A nanobody series against a toad glutathione S-transferase

The surface covered by this nanobody lay on the C-terminal domain of glutathione S-transferase P 1 from Bufo bufo. It was mostly helical, with a patch of leucine, isoleucine and tyrosine side chains beside a group of charged and polar ones. All structures and binding outcomes described here were computed rather than measured.

Target sequence: NPREASLIDMVNDGVEDLRLKYLKMIYQNYENGKDDYVKALPTNLGHFERLLASNNEGKGFVVGAHISFADYNLVDLLHNHLVLAPDCLSGFPLLCAYVKRISSRPKLEAYLSSDAHKKRPI

Starting nanobody: ELQLVESGGGLVQAGGSLTVSCAASGRTFSISMMGWSRQAPGKERELVAVIMSSRRIFYADTVKGRFTISRDNAKNTLYLQMNSLKPEDTAMYYCAAFYRGTPLGMYWGQGTQVTVSG

Folding the sequences together gives this model.
């Protein structure tokens, strides 16, 4: 579905935009930048909560009726942020349920290890 | 305590290749992700490459296609293979690990110098 593929790419671009901010904070400015980054996190996560809410009442995937690489990339990003700030999803019930739902799928590890996933720009 | 020791730096001609290594010891089971940053004299520290706990890999645009990061979990060693080196790659290369244990934080090695001439 070309329209779904475009939406998936757009959502994934948003995921990778936040990932770049995160990696720069971690590897360039952790000691001085962590607190401000964590304070800004609800604004950035709120975007993903609203995206999730707009699809199947947040009970499914970020786009459409089927899982895509955007879901796996978003869940990977959310796991990174839970390490940084363990309570960061407390204000975002759809994301909290979503992380649990996607993380429990048996093929997640295989996808994350795939050549296609490793070769993506982010 | 977690310790990181870099090695393999040196002088190399432009267009050449070099691999730097980072041996991790101590509390290595709690490392979330490992990566490389670099700092040239008078410049800010720059992110180069990261391998995450999910095994997802990030490369800075300035090195993408030329550098390859890898990790040997049995040896707790991180590698950075640098090909097609340019004078602009001259910097102190620092290994870094993001430790998810208590306390949460970044651990840095002392760095290994890479100098690209020509």
């Amino acid at each position: 579905n070309p329209r779904e593929a475009s939406l998936i790419d757009m959502v994934n671009d948003g995921v990778e935009d936040l990932r770049l901010k995160y990696l720069k904070m971690i590897y360039q400015n952790y000691e001085n930048g962590k607190d401000d980054y964590v304070k800004a996190l609800p604004t950035n996560l709120g975007h993903f909560e609203r995206l999730l809410a707009s699809n199947n009442e947040g009970k499914g995937f970020v786009v459409g009726a089927h899982i895509s690489f955007a879901d796996y990339n978003l869940v990977d990003l959310l796991h990174n942020h839970l390490v940084l700030a363990p309570d960061c999803l407390s204000g975002f019930p759809l994301l909290c349920a979503y992380v649990k739902r996607i993380s429990s799928r048996p093929k997640l590890e295989a996808y994350l290890s795939s050549d296609a996933h490793k070769k993506r720009p982010i | 305590e977690l310790q990181l020791v870099e090695s393999g730096g040196g002088l190399v001609q432009a267009g050449g290749s070099l691999t730097v290594s980072c041996a991790a010891s101590g509390r290595t089971f709690s490392i979330s992700m490992m990566g490389w940053s670099r700092q040239a004299p008078g410049k800010e520290r720059e992110l180069v490459a990261v391998i995450m706990s999910s095994r997802r890999i990030f490369y800075a645009d300035t090195v993408k296609g030329r550098f390859t990061i890898s990790r040997d979990n049995a040896k707790n060693t991180l590698y950075l293979q640098m090909n097609s080196l340019k004078p602009e790659d001259t910097a102190m290369y620092y290994c870094a690990a993001f430790y998810r244990g208590t306390p949460l934080g970044m651990y840095w090695g002392q760095g290994t110098q890479v100098t690209v001439s020509g």

Residues are numbered sequentially along each chain, not by an antibody scheme. At the start, binder Leu47, Val50, Ala96, Met106 and Trp108 surrounded target Tyr27, while Ser54 and Arg56 in CDR2 met the polar group. Each design was made from the best one so far, called the template.

The first design combined S32N, R56L and F58Y. Ser32 in CDR1 had no stable contact, and Phe58 in CDR2 lay against target Leu20 and Leu23. Arg56 formed a salt bridge with target Glu16 and a hydrogen bond to Asn73, close to the like charge of Arg19. Modeling suggested that the binder gained affinity, and this became the template. Asn32 grazed target Asn80 and Val83, Leu56 rested on Asp76 and Leu112, and Tyr58 kept both leucines. Relief of charge repulsion may have helped, but no mutation was tested alone.

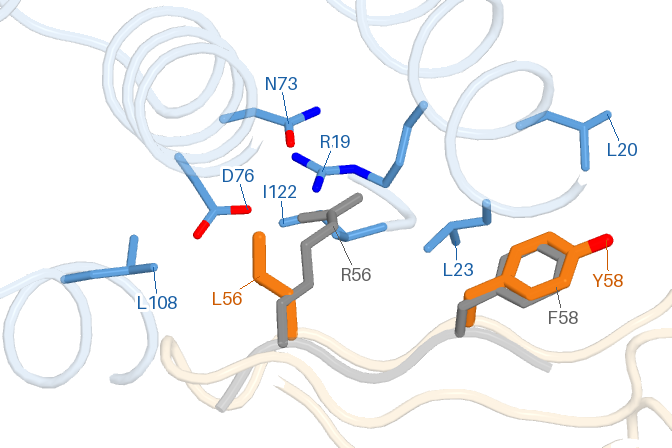
R56L and F58Y near target Arg19, Leu20, Leu23 and Asp76, with old side chains gray, new ones orange and target residues blue. Dashes in these pictures mark polar contacts in a single prediction; the description keeps to bonds found in a majority of the models.

Next came V50T, M52D and A96Y. In CDR2, Val50 had touched target Leu23 and Tyr27, and Met52 had touched Arg19 and Leu23, while Ala96 in CDR3 met Tyr27. With these mutations in the sequence, predicted affinity was far lower. The model could not place the binder reliably. Added polarity beside Leu23 or crowding at Tyr27 could have been responsible.

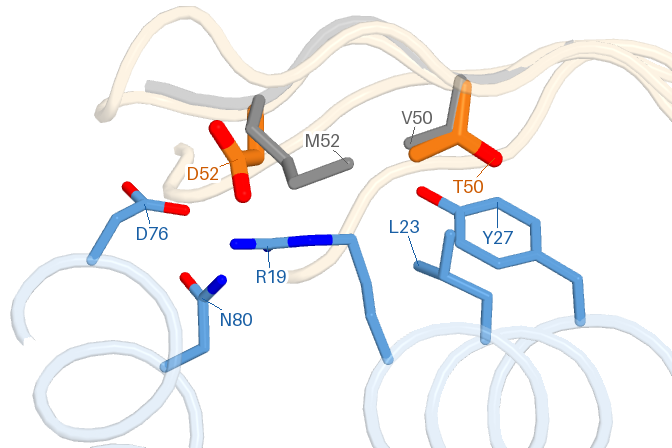
M52D and V50T laid onto the template's pose, near target Arg19, Leu23 and Tyr27.

M33D changed a CDR1 methionine that lay against target Tyr22, Leu23, Ile26 and Tyr27. Relative to the template, the design was predicted to bind better, and it was carried forward. Asp33 only brushed Tyr27, but the binder shifted, so that its Arg100 gained a hydrogen bond to target Asn80 and its Met52 left Arg19. Giving up hydrophobic contact is usually costly, so the benefit may have come from the repositioning.

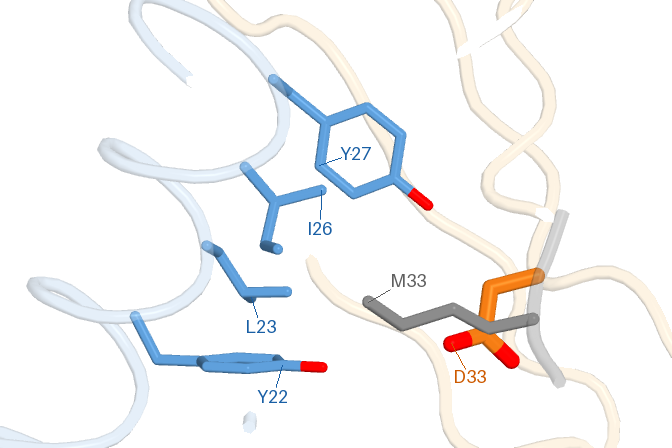
M33D beside target Tyr22, Leu23, Ile26 and Tyr27.

L104P replaced a CDR3 leucine that touched target Val83 and Leu84. With this mutation, computed affinity rose, and the design became the template. Pro104 kept the Val83 contact, and binder Phe98 now reached that residue too. Proline restricts the backbone and may have held the loop in a helpful shape.

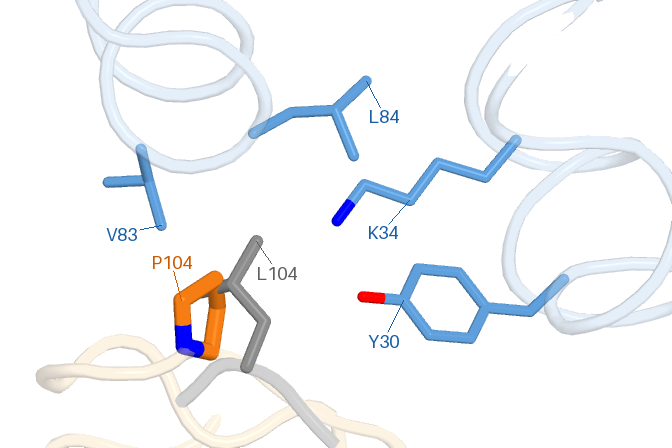
L104P near target Tyr30, Val83 and Leu84.

V50Y, L56H and G105Y were made together. Val50 had sat on target Leu23 and Tyr27 and Leu56 on Asp76, while Gly105 in CDR3 skimmed Tyr30. Predicted binding deteriorated sharply. Tyr50 kept the same partners, His56 only grazed the polar group, and Tyr105 found no lasting contact. Binder Ser54 lost its hydrogen bond to target Asp76, and Phe98 lost Val83, suggesting that the larger rings disturbed their neighbors.

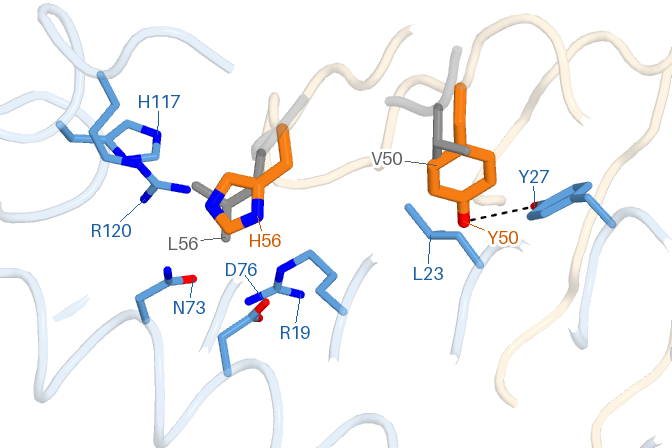
L56H and V50Y among target Arg19, Leu23, Tyr27 and Asp76.

M106E altered the CDR3 methionine lying across target Ile26, Tyr27 and Tyr30. Modeling suggested a large loss of affinity. Glu106 made no stable contact, probably because its carboxylate favored water over this hydrophobic patch. Here the loss could be assigned to a single position.

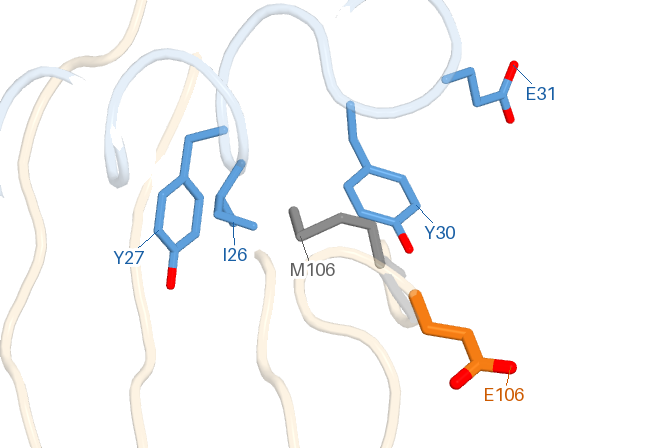
M106E beside target Ile26, Tyr27, Tyr30 and Glu31.

Another design joined G35V, L56Y and M106Y. Gly35 in CDR1 had just reached target Tyr27, Leu56 had touched Asp76, and Met106 had covered Ile26, Tyr27 and Tyr30. Once these mutations were in, expected affinity was much lower. In a shifted pose, Val35 met target Tyr27, Tyr56 met Glu16 and Ile122, and Tyr106 touched Ile26 and hydrogen-bonded to Tyr22. Binder positions 50 and 106 both lost Tyr27, which may have outweighed the new contacts.

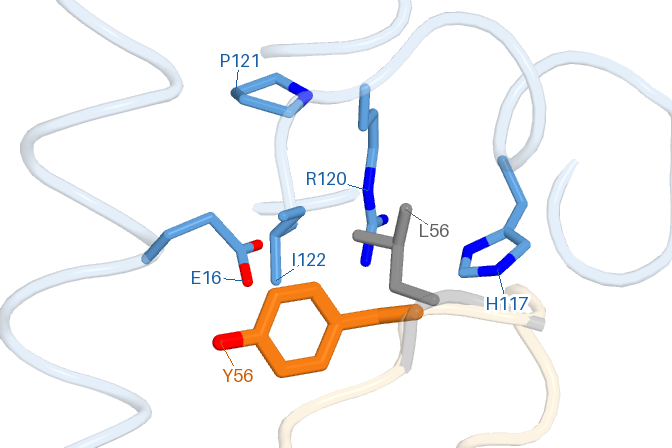
L56Y near target Glu16 and Ile122, with the template laid onto the new pose.

G35W, V50L and A96M all changed residues bordering target Tyr27, with Val50 also touching Leu23. This design was predicted to bind far worse than the template. No trustworthy pose emerged, but every replacement was larger, so overfilling the space around Tyr27 was a plausible cause.

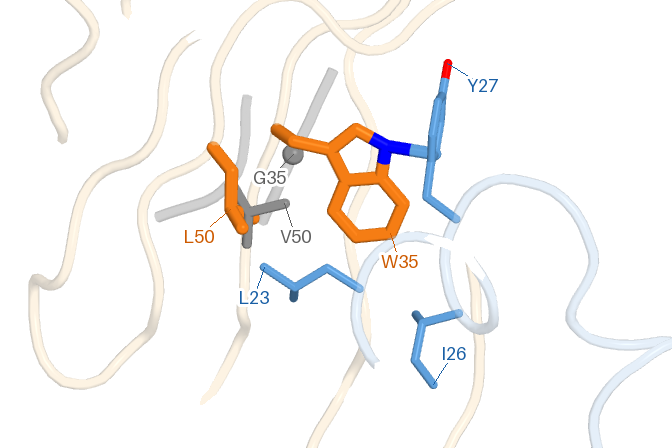
V50L and G35W with target Leu23, Ile26 and Tyr27.

G35W was also combined with A96I and G105W. Ala96 had rested on target Tyr27, while Gly35 and Gly105 lightly touched Tyr27 and Tyr30, respectively. Computed affinity fell steeply. The binder's placement was again uncertain, so crowding near Tyr27 could only be inferred from the added bulk.

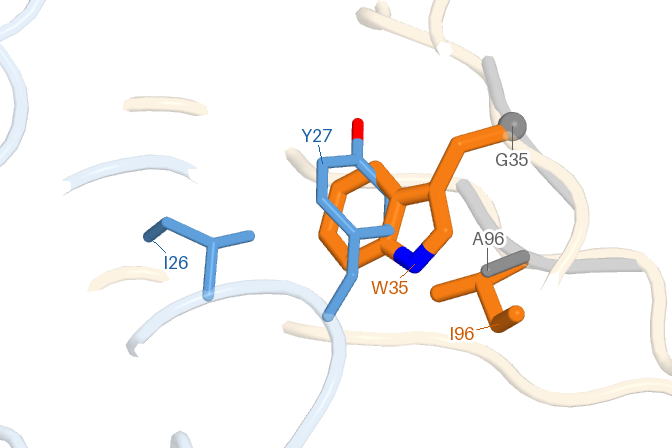
G35W and A96I laid onto the template's pose, beside target Ile26 and Tyr27.

M52V changed a CDR2 residue that by now only skimmed target Leu23 and Asn80. Predicted binding deteriorated. Val52 settled against Leu23, but the binder moved. Its Tyr58 traded target Leu20 for packing and a hydrogen bond with Arg19, and its Ser54 and Leu56 both lost Asp76. The shorter, branched side chain may have gained its own contact at the expense of the rest of the loop.

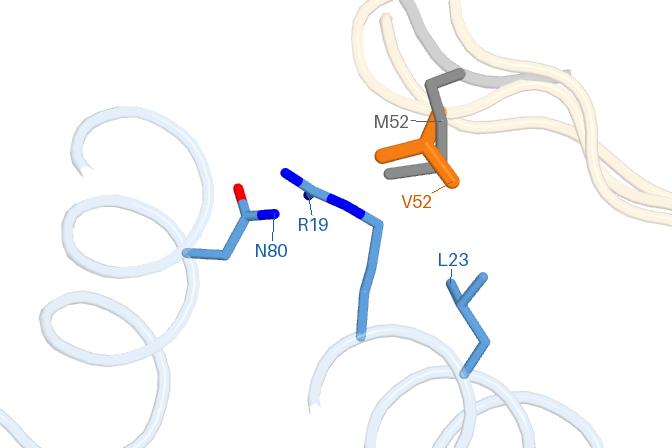
M52V near target Arg19, Leu23 and Asn80, with the template laid onto the new pose.

A96H exchanged the methyl group against target Tyr27 for a ring. Modeling suggested that the binder lost affinity. His96 still touched Tyr27, but framework Ser37 lost its hydrogen bond to that residue's backbone. Binder Leu47 also lost its contact with target Leu23 and its backbone hydrogen bond to Gln28. The ring probably pushed the framework away from the helix.

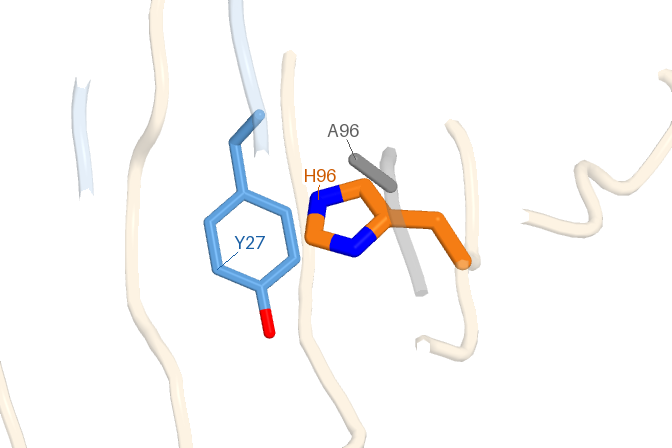
A96H beside target Tyr27.

Y58L, R100L and P104V followed. Tyr58 had touched target Leu20 and Leu23. In CDR3, Arg100 had hydrogen-bonded to target Asn80 and shared Val83 with Pro104. With these mutations in place, predicted affinity was far lower. Leu58 kept both leucines and added target Ile122, and the backbone of binder Asp33 bonded to Tyr27. However, Leu100 retained only Val83, and Val104 merely grazed Tyr30. Losing the Asn80 bond or the proline's stiffness could have mattered.

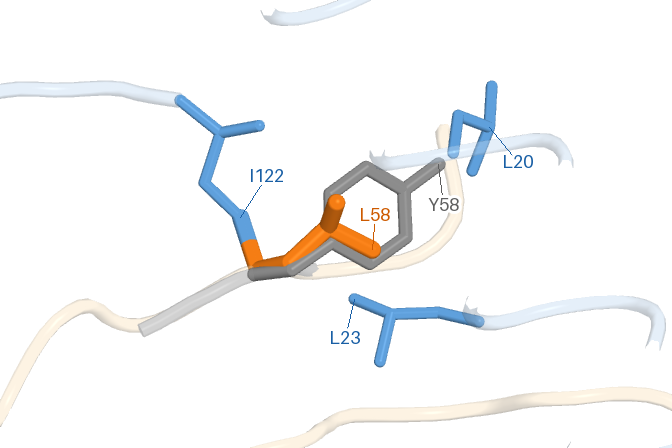
Y58L near target Leu20, Leu23 and Ile122.

The next design carried G35S, S54K and Y58K. Gly35 had brushed target Tyr27, Ser54 had hydrogen-bonded to Asp76, and Tyr58 had covered Leu20 and Leu23. Relative to the template, it was expected to bind much worse. Ser35 met target Tyr27 and Lys54 met Leu112, while Lys58 left the leucines for Arg120, Ile122 and a salt bridge with Glu16, close to Arg19. Binder Ser37 and Leu47 lost the same contacts as with A96H, and the new salt bridge apparently could not compensate.

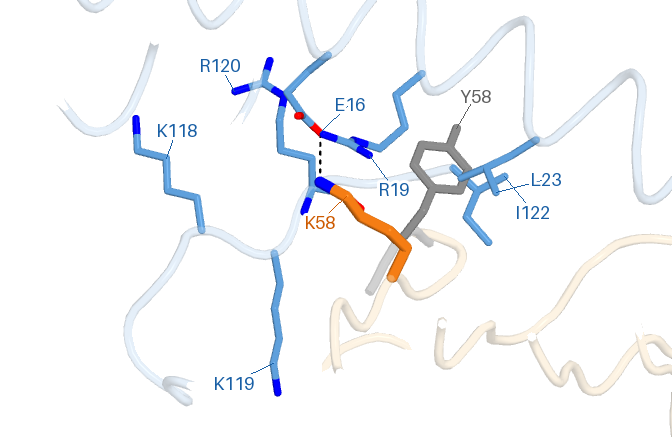
Y58K among target Glu16, Arg19, Arg120 and Ile122.

N32S, L56R and Y58F restored the starting residues at those positions. Asn32 had no lasting contact, Leu56 lay on target Asp76, and Tyr58 on Leu20 and Leu23. Computed affinity rose, and this became the template. Ser32 remained free, but Arg56 formed salt bridges with target Glu16, Asp76 and Asp115 and a hydrogen bond to Asn73, although Arg19 stayed close and binder Ser54 lost Asp76. Phe58 touched target Arg19, Leu23 and Ile122. The opposite mutations had been favored earlier, so Asp33 and Pro104 may have positioned the arginine to reach more of the acidic group.

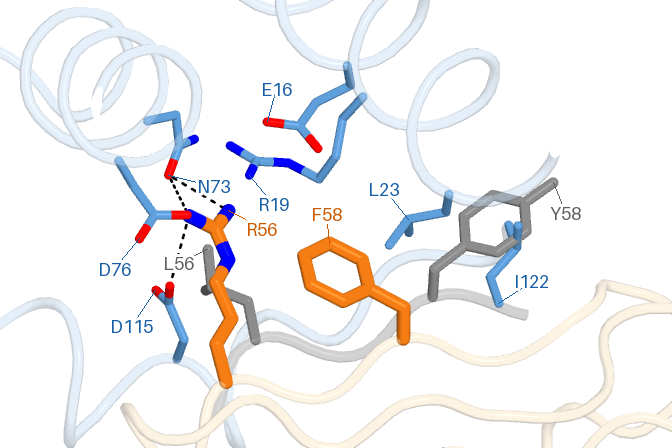
L56R and Y58F among target Glu16, Arg19, Leu23, Asp76 and Asp115.

S53R, F58Y and P104S were applied to that template. Ser53 in CDR2 had no stable partner, Phe58 touched target Arg19, Leu23 and Ile122, and Pro104 now only skimmed Tyr30 and Val83. Predicted binding deteriorated greatly. The pose shifted, with Tyr58 on target Leu20 and Lys24, Arg53 grazing Lys118 and Ile122, and Ser104 grazing Val83. Binder Arg56 lost its bonds to Asn73 and Asp76, a likely cost that could not be traced to one mutation.

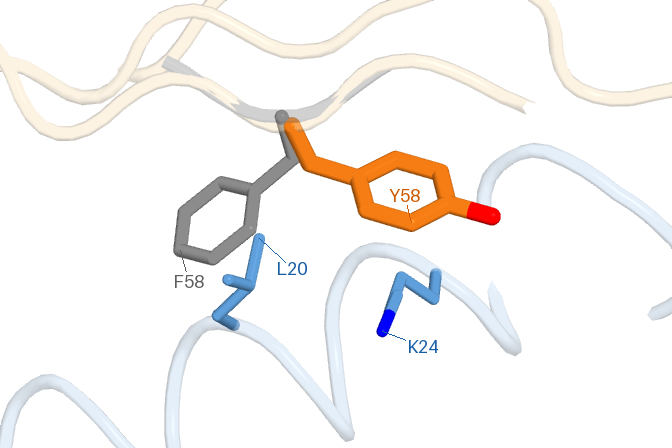
F58Y near target Leu20 and Lys24, with the template laid onto the new pose.

M106L replaced the methionine spanning target Ile26, Tyr27 and Tyr30. Modeling suggested that the binder retained about the same affinity, and the template was kept. Leu106 held Ile26 and Tyr30 but not Tyr27, and binder Phe98 lost target Val83. Unlike glutamate, leucine seemed to preserve enough hydrophobic contact.

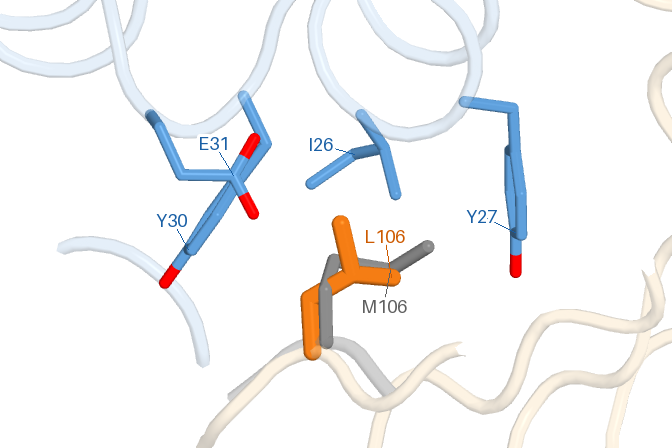
M106L beside target Ile26, Tyr27 and Tyr30.

The best design overall was the one produced by N32S, L56R and Y58F. It differed from the start only by M33D and L104P, yet it was predicted to bind far better, with a confidently modeled interface.

Final nanobody: ELQLVESGGGLVQAGGSLTVSCAASGRTFSISDMGWSRQAPGKERELVAVIMSSRRIFYADTVKGRFTISRDNAKNTLYLQMNSLKPEDTAMYYCAAFYRGTPPGMYWGQGTQVTVSG

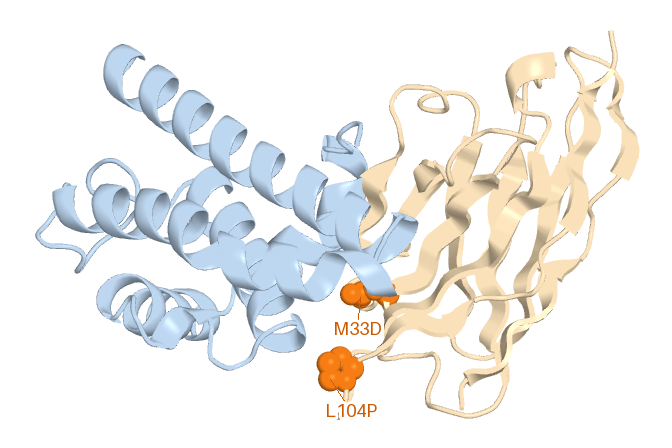
The whole final complex, with the target pale blue, the binder pale orange and the side chains changed by M33D and L104P as orange spheres.

The predictions favored a close hydrophobic fit around target Leu23, Ile26, Tyr27 and Tyr30. Binder Leu47, Val50, Ala96, Phe98, Met106 and Trp108 supplied it, supported by hydrogen bonds from Ser37 and the Leu47 backbone. Position 96 did best with alanine, and position 106 accepted methionine or leucine but not glutamate. Designs that enlarged Gly35, Val50 or Gly105 all fared poorly, although each carried other mutations too.

Around that core, the predictions favored a binder with aspartate at 33, methionine at 52, proline at 104 and an aromatic ring at 58, along with Arg100 reaching target Asn80. Once Asp33 and Pro104 were present, they preferred Arg56 facing target Glu16, Asp76 and Asp115, in company with Ser32 and Phe58. They argued against extra bulk around target Tyr27, and against new contacts gained at the cost of the framework's hydrogen bonds to that helix.